# Swapping side chains on a nanobody against an HTH asnC-type domain-containing protein

The target, an HTH asnC-type domain-containing protein: MAQELDAVDARILDIIQHDAGLSVAEIADRVGLSSSPCWRRIKRMEEAGFITGRVTLLDNNSLGLNFEVMASVKLALPSRENLDAFEQMVQAWPEVIECMTVTGAVDYMIHIITTDMHAYDNFLRDNLLGSALVSDVQSRIVIRVAKRTTALPLDLVEDIKKPASA

The starting nanobody, numbered sequentially along its chain: EVQLVESGGGLVQAGGSLRLSCAASGFTFSEAIMGWYRQAPGKQRVVVASISSRGSTFYPDSVKGRFTISRDNAKNTVYLQMNSLKPEDTAVYYCAKGADYDEPGVHWGQGTQVTVSS

Predicted starting complex, target first:
Amino acid sequence: MAQELDAVDARILDIIQHDAGLSVAEIADRVGLSSSPCWRRIKRMEEAGFITGRVTLLDNNSLGLNFEVMASVKLALPSRENLDAFEQMVQAWPEVIECMTVTGAVDYMIHIITTDMHAYDNFLRDNLLGSALVSDVQSRIVIRVAKRTTALPLDLVEDIKKPASA
Amino acid sequence: EVQLVESGGGLVQAGGSLRLSCAASGFTFSEAIMGWYRQAPGKQRVVVASISSRGSTFYPDSVKGRFTISRDNAKNTVYLQMNSLKPEDTAVYYCAKGADYDEPGVHWGQGTQVTVSS
């Protein structure tokens, strides 16, 4: 729940999620604060876990990482122990950039990026199918990415818009 | 037709060792991923080791450092060396062949009983 955040906090988060390279002074100016109280709000939000990190976003196509797959994975025996084992293996696979448990007929949806189909085939045979845990993989090759953003829709969270406490 | 036959189970005292073997036929062994699972009474069958066609291995923390999976492609055989055995290792141990493109699903052997007495 975002019940500990106010409207100024939300504005700061919105600025930061679009441009993390801004100085505290620049952020403060945009939200109508001096630097010290702005810095304290940012620090508080970091300590509370609302801000998890700062990273540079890269264009995978320009870097030759052009083969992108959304794969559904079904485990042979989806016990808690075997799910944990699979997830542990996934942590070691740099080709996998997301791995999510999902509802429905499969256990995971995974997002995989490689250089080409040959590299994907090798990854699939050597790593994903090679775990002895997986009973089936169905690959859906991404043709074109129509939208990709890291920005969260903060306007949907009514509690986050409450006026600042006195 | 995939056939997996386990052997080497038995009764052993805590702290002892056993080596399980699994003779495989009916598929191209050198290209297959192999594994070992175990099922204790009243529990689900869980992975204890796997080995890829290129020799990469995985072990859960409960057995890491005590169990070693290996394969001999010339003999179509996968092994599980189990050292420093504990009573909680008591289970039926199953050899497994992993899925591939042409044959989804994991194939299982009949299992071999391992009993570790205190």

All structures and outcomes here are computed predictions, and none has been verified by measurement.

## 1. Phe58Leu and Gly98Ala

Q: In what direction, if any, would Phe58Leu in the binder's CDR2 and Gly98Ala in its CDR3 move predicted binding?

A: Upward, and this variant becomes the incumbent. Leu58 keeps the ring's contact with target Met89 but trades target Ala85 and Gln88 for Asn127 and Ser131. Ala98 rests against target Ala132, which glycine only grazed. The added methyl may fill a small gap, though either swap could be responsible.

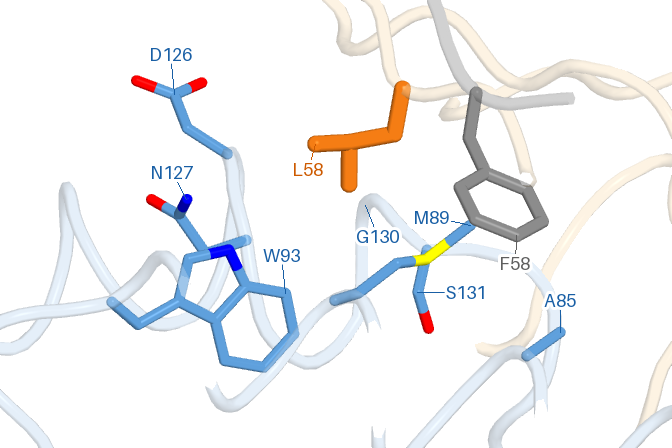
Phe58Leu, with the old side chain gray, the new one orange, and target residues including Met89, Asn127 and Ser131 blue. Only one of the repeated predictions is pictured each time, with dashes for its possible hydrogen bonds; the text goes by what most predictions agree on, which may be fewer bonds.

## 2. Ser50Tyr and Leu58Tyr

Q: Do Ser50Tyr and Leu58Tyr, both in CDR2, improve complementarity with the target?

A: No, predicted binding worsens sharply, and the incumbent stays. Ser50 had hydrogen-bonded to the backbone of target Gly130, and both old side chains touched target Ser131. The variant cannot be placed reliably, so its contacts are unknown. Two tyrosines may be too bulky for this patch.

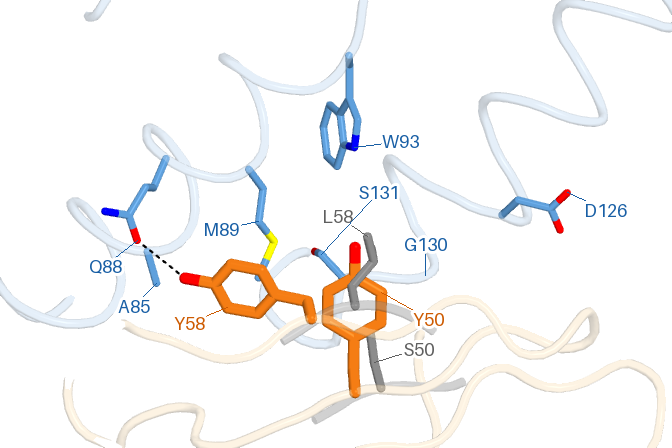
Ser50Tyr and Leu58Tyr, with target Met89, Gly130 and Ser131.

## 3. Ile33Arg and Ala99Asn

Q: Do Ile33Arg in CDR1 and Ala99Asn in CDR3 reduce predicted binding?

A: Yes, greatly, and neither is kept. Ile33 lay against target Arg125, Leu129 and Gly130, and Ala99 against target Ser135. No dependable bound arrangement emerges for the variant. A long, positive side chain near target Arg125 is a plausible problem, but that is an inference.

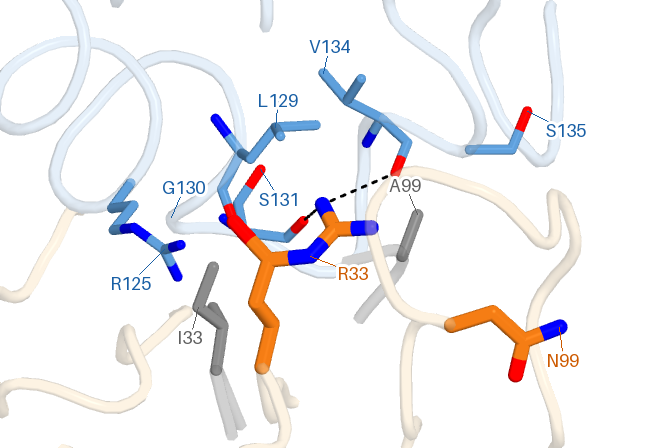
Ile33Arg and Ala99Asn, with target Arg125, Gly130 and Ser135.

## 4. Ile33Gly and Val106Ile

Q: Which way, if at all, would Ile33Gly in CDR1 and Val106Ile in CDR3 move modelled binding?

A: Upward, and both join the incumbent. Gly33 gives up isoleucine's packing and just brushes target Gly130, which binder Ala98 now reaches. Ile106 extends valine's contact with target Ala76 to Ala132 and Leu133. Less bulk at one site may let the binder settle while more fills a hydrophobic patch at the other.

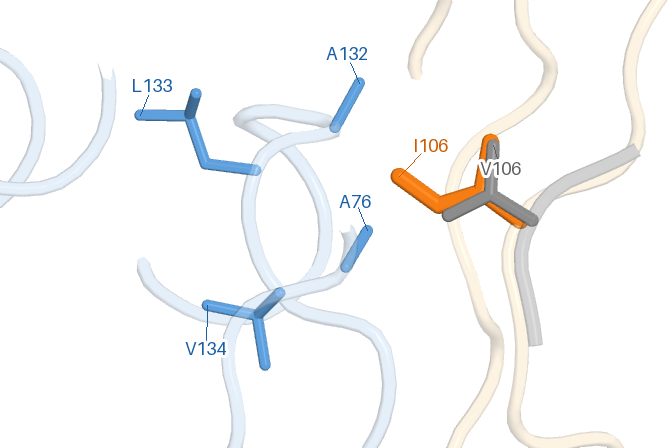
Val106Ile, with target Ala76, Ala132 and Leu133.

## 5. Arg54Lys and Leu58Gln

Q: Do the CDR2 swaps Arg54Lys and Leu58Gln improve the fit at the interface?

A: No, predicted binding is about the same, so the incumbent stands. Lys54 still touches target Asp126 but replaces arginine's salt bridge there with a hydrogen bond to target Asn122. Gln58 stays against target Met89 and adds hydrogen bonds to target Trp93 and the Asn127 backbone. Such bonds may only repay the cost of taking polar groups out of water.

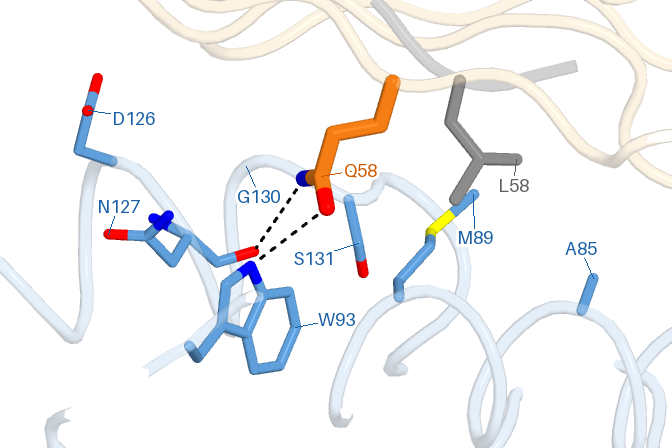
Leu58Gln, with target Met89, Trp93 and Asn127.

## 6. Ala99Ile and Tyr101Asp

Q: Do Ala99Ile and Tyr101Asp in CDR3 reduce computed binding?

A: Yes, they reduce it and are dropped. Ile99 reaches beyond target Ser135 to Leu129 and Val134. Tyr101 had covered target Leu124, Arg125 and Leu129 and hydrogen-bonded to target Asp121, whereas Asp101 puts a like charge beside that acid. The backbone hydrogen bond between binder Gly105 and target Ser135 also disappears. Repulsion and lost contacts probably outweigh the new packing.

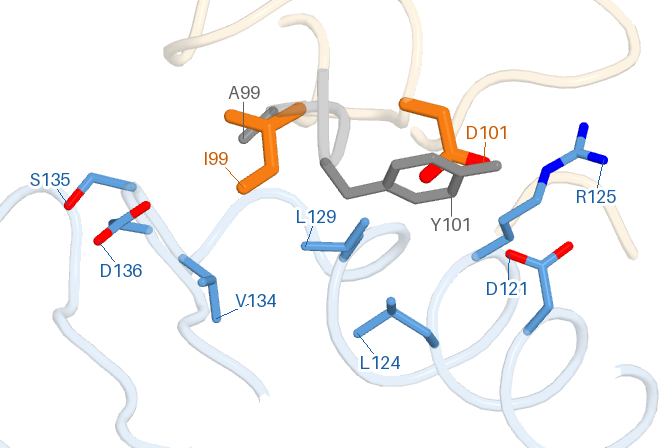
Ala99Ile and Tyr101Asp, with target Asp121, Leu129 and Ser135.

## 7. Leu58Phe

Q: In what direction, if any, would Leu58Phe, restoring the original CDR2 residue, move predicted binding?

A: Upward, making this variant the incumbent. In the previous incumbent, Leu58 touched only target Met89, while the ring spans target Ala85, Gln88 and Met89. Broader coverage of that helix likely explains the gain, which comes although binder Tyr101 loses its hydrogen bond to target Asp121. In hindsight, Gly98Ala may have driven variant 1, though the surrounding sequence has since changed.

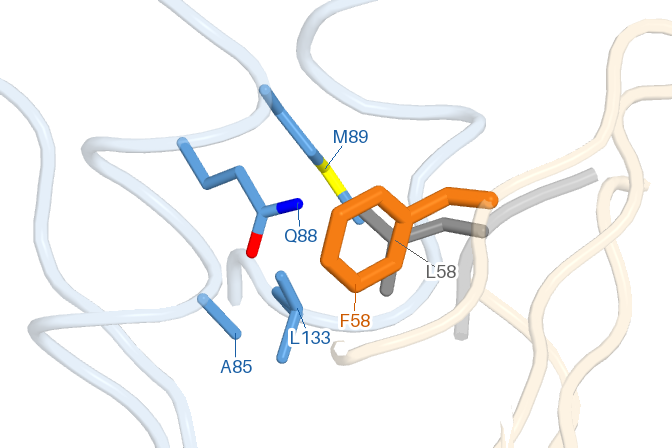
Leu58Phe, with target Ala85, Gln88 and Met89.

## 8. Gly35Tyr and Ala98Thr

Q: Do Gly35Tyr in CDR1 and Ala98Thr in CDR3 improve complementarity?

A: No, modelled binding is much worse, and both are discarded. Gly35 hardly met target Ala132, while Tyr35 presses on target Ser131 through Leu133 and hydrogen-bonds to the nearby backbone. Position 98 shifts from target Gly130 and Ala132 to Leu133 and Val134. Binder Tyr37 loses its bond to the target Ala132 backbone, and binder Val47 leaves target Leu133, suggesting that the added bulk displaces a better arrangement.

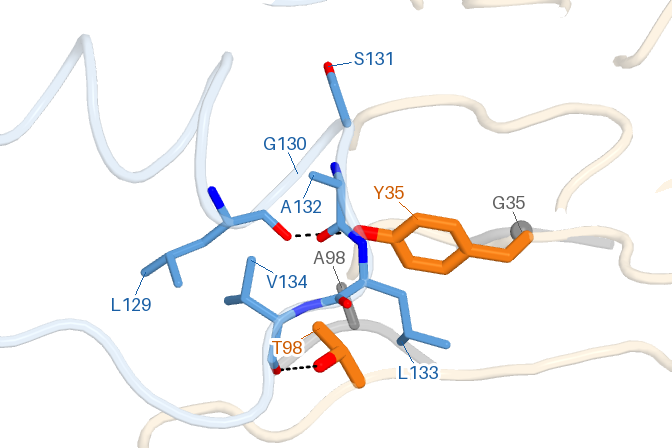
Gly35Tyr and Ala98Thr, with target Leu129 through Val134.

## 9. Arg54Ser

Q: Does Arg54Ser in CDR2 reduce binding to the target?

A: No, predicted binding holds, and the incumbent is retained. Arg54 hydrogen-bonded to target Asn122 and leaned on target Asp126, which serine scarcely reaches. Binder Ser53 picks up a hydrogen bond to that aspartate, perhaps compensating.

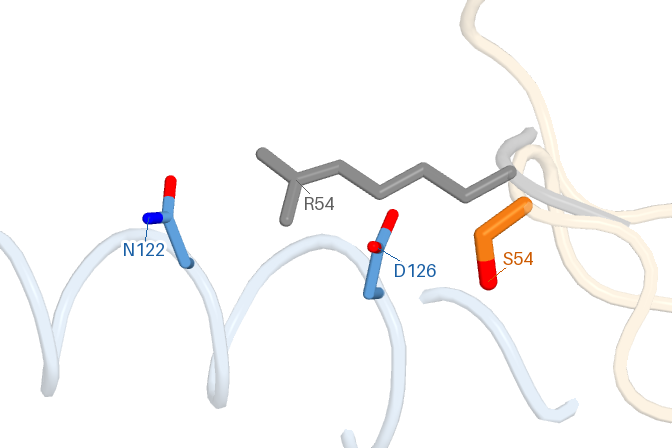
Arg54Ser, with target Asn122 and Asp126.

## 10. Ser50Leu and Ala98Leu

Q: Which way, if at all, would Ser50Leu in CDR2 and Ala98Leu in CDR3 move expected binding?

A: Steeply downward, so neither is carried forward. Ser50 bonded to the backbone of target Ser131, and Ala98 sat against target Gly130 and Ala132. With two leucines, the modelled complex is too uncertain to read. This target loop probably lies too close to accommodate one or both.

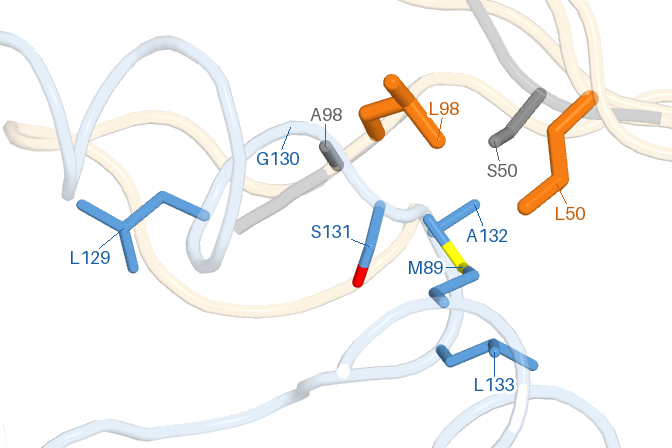
Ser50Leu and Ala98Leu, with target Gly130, Ser131 and Ala132.

## 11. Arg54Ser and Ala99Asn

Q: Does pairing Arg54Ser in CDR2 with Ala99Asn in CDR3 improve complementarity?

A: No, predicted binding is essentially unchanged, and the incumbent stays. Ser54 lets go of target Asn122 and Asp126. Where alanine simply touched target Ser135, Asn99 meets target Leu129 and hydrogen-bonds to the backbone of target Val134 and Ser135. Since Arg54Ser alone is neutral, Asn99 appears tolerated, which points to Ile33Arg as the likelier problem in variant 3.

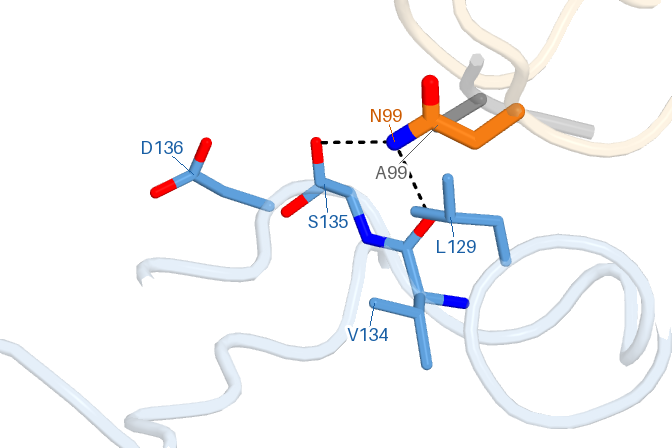
Ala99Asn, with target Leu129, Val134 and Ser135.

## 12. Ser52His and Ile106Trp

Q: Do Ser52His in CDR2 and Ile106Trp in CDR3 weaken modelled binding?

A: Yes, they weaken it, and neither is kept. Ser52 bonded to target Asp126, while His52 bonds to the backbone of target Arg125, Asp126 and Leu129. Trp106 adds target Val134 to isoleucine's contacts. However, binder Gly105 loses its backbone bond to target Ser135, and binder Pro104 leaves target Asp136. The larger rings may lever CDR3 off that strand.

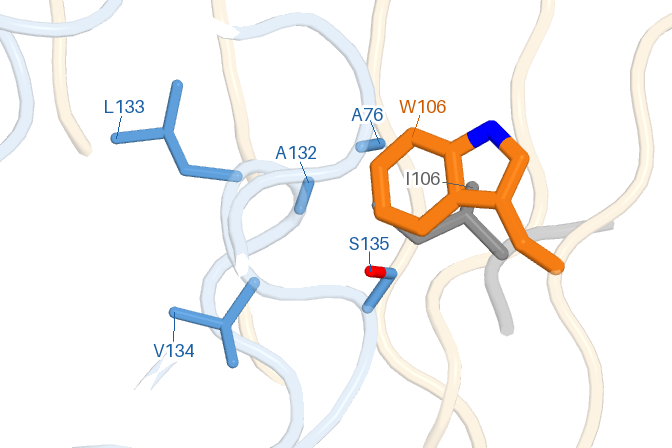
Ile106Trp, with target Ala76, Leu133, Val134 and Ser135.

## 13. Ser52Asn and Ile106Val

Q: In what direction, if any, would Ser52Asn and Ile106Val move predicted binding?

A: In neither; it stays about level, and the incumbent remains. Asn52 keeps serine's partner, target Asp126, bonding to its backbone. Val106 holds target Ala76 but no longer reaches Ala132 or Leu133. Unless Asn52 masks a loss, isoleucine's extra reach matters little, hinting that Ile33Gly contributed more to variant 4.

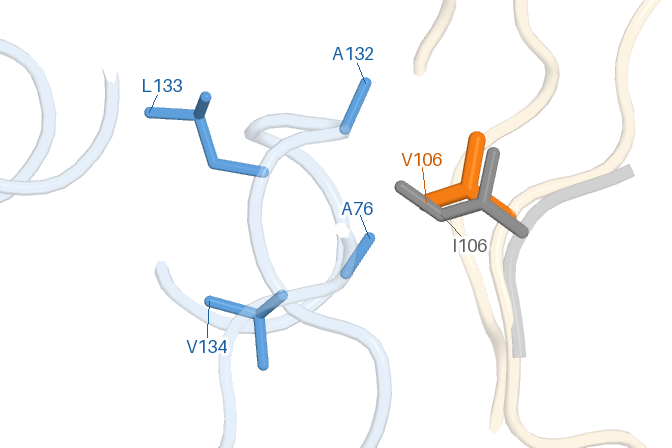
Ile106Val, with target Ala76, Ala132 and Leu133.

## 14. Ser50Phe and Tyr101Ile

Q: Do Ser50Phe in CDR2 and Tyr101Ile in CDR3 make the surfaces match better?

A: No, computed binding worsens, and the variant is set aside. Phe50 exchanges serine's hydrogen bond to the target Ser131 backbone for packing against target Met89 and Ser131. Ile101 touches target Leu124 and Arg125, as tyrosine did. Every bulky replacement at 50 so far accompanies a decline, which suggests limited room, though each comes with a second swap.

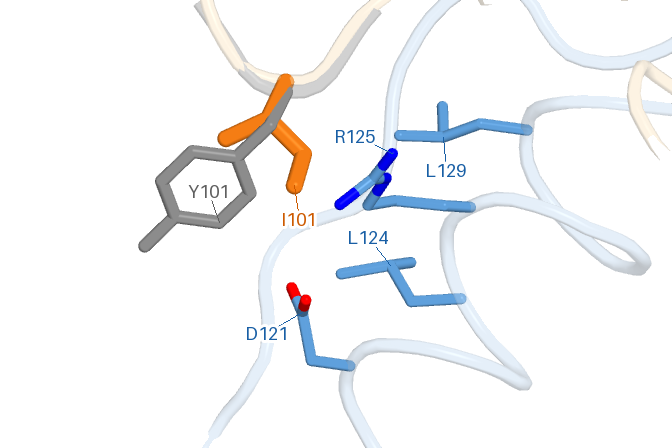
Tyr101Ile, with target Leu124 and Arg125.

## 15. Ser56Arg

Q: Does Ser56Arg in CDR2 reduce binding to the target?

A: No, predicted binding holds steady, leaving the incumbent in place. Ser56 only skims target Asp126, while arginine reaches target Asn127 with a hydrogen bond. Immobilizing so flexible a side chain may cost what the bond returns.

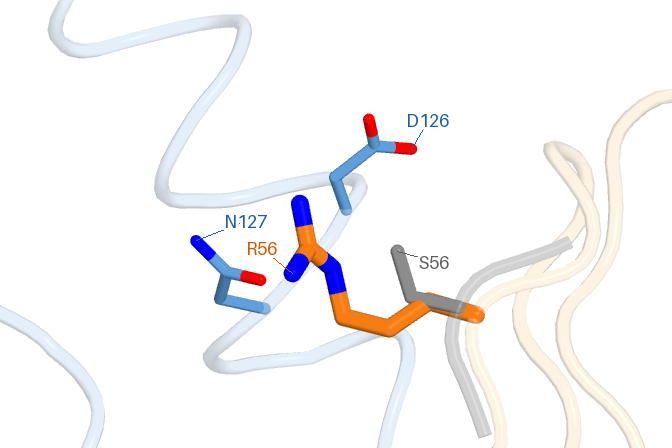
Ser56Arg, with target Asp126 and Asn127.

## 16. Arg54Asn

Q: Which way, if at all, would Arg54Asn in CDR2 move modelled binding?

A: Neither way to speak of, so the incumbent stands. Asn54 loses arginine's bond to target Asn122 and most of its contact with target Asp126, and binder Ser52 stops packing on that aspartate too. As with lysine and serine, the result suggests that position 54 contributes little.

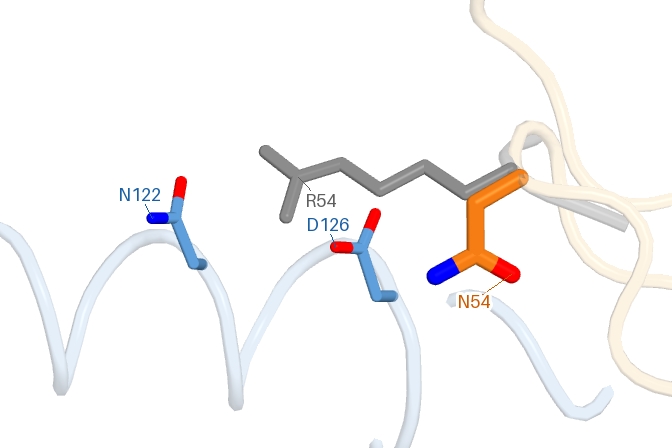
Arg54Asn, with target Asn122 and Asp126.

## 17. Ser56Ile

Q: Does Ser56Ile in CDR2 improve complementarity at the interface?

A: No, expected binding is much the same, and the swap is not adopted. Isoleucine turns a glancing contact with target Asp126 into packing, while binder Arg54 comes near the like charge of target Arg125. A hydrocarbon probably gains little against a charged residue.

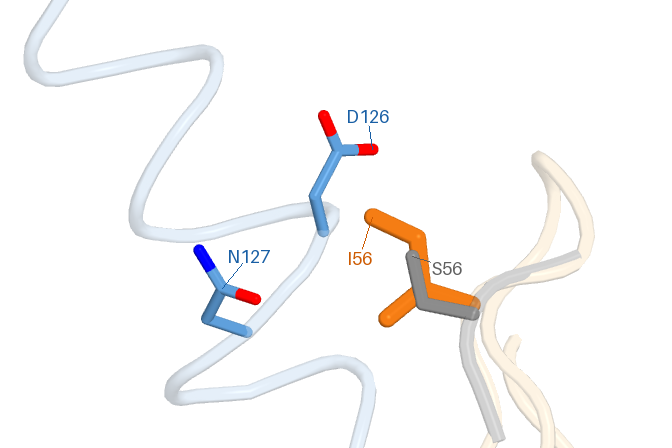
Ser56Ile, with target Asp126 and Asn127.

## 18. Gly33Phe

Q: Does Gly33Phe in CDR1 reduce predicted binding?

A: Yes, by a wide margin, and the incumbent keeps glycine. The ring lies against target Asp126 and Gly130, where glycine only brushed the latter. Meanwhile binder Ala98 loses target Gly130, binder Ser52 its packing on target Asp126, and binder Arg54 its bond to target Asn122. Those last two losses are harmless in variant 16, so the likelier cause is the ring wedging the binder away from the target's Gly130.

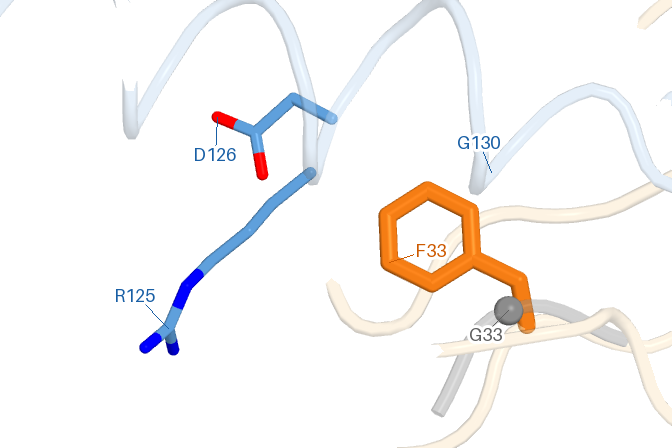
Gly33Phe, with target Arg125, Asp126 and Gly130.

## What this target wants

The best design is variant 7, which carries Ile33Gly, Gly98Ala and Val106Ile. It has a confidently modelled interface and is predicted to bind far better than the start.

Its sequence: EVQLVESGGGLVQAGGSLRLSCAASGFTFSEAGMGWYRQAPGKQRVVVASISSRGSTFYPDSVKGRFTISRDNAKNTVYLQMNSLKPEDTAVYYCAKAADYDEPGIHWGQGTQVTVSS

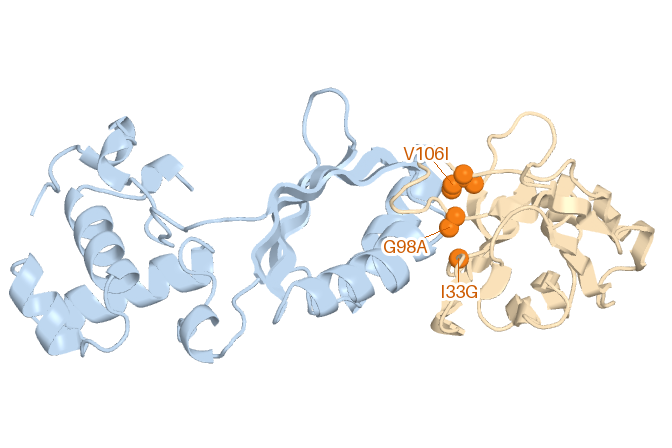
The final complex, with the target pale blue, the binder pale orange and the side chains that differ from the start as orange spheres.

The predictions favor small binder residues facing target Gly130 through Ala132: glycine at 33 and 35, serine at 50 and alanine at 98. Only position 33 is tested alone, so its evidence is the firmest.

Around that snug center, they favor phenylalanine at 58 across target Ala85, Gln88 and Met89, and isoleucine or valine at 106 beside target Ala76. Paired swaps also support keeping tyrosine at 101 against target Leu124 and Arg125. The binder's framework residues Tyr37, Gln44 through Val47 and Trp108 carry much of the remaining interface, around target Leu77, Asn82 and Leu133, but are never varied.

Binder positions 54 and 56 accept varied side chains without predicted gain, and 52 and 99 appear to tolerate asparagine. The predictions disfavor bulk in the center, an acid beside target Asp121, and new contacts that come at the expense of the hydrogen bonds from binder Tyr37 and Gly105 to the target's backbone.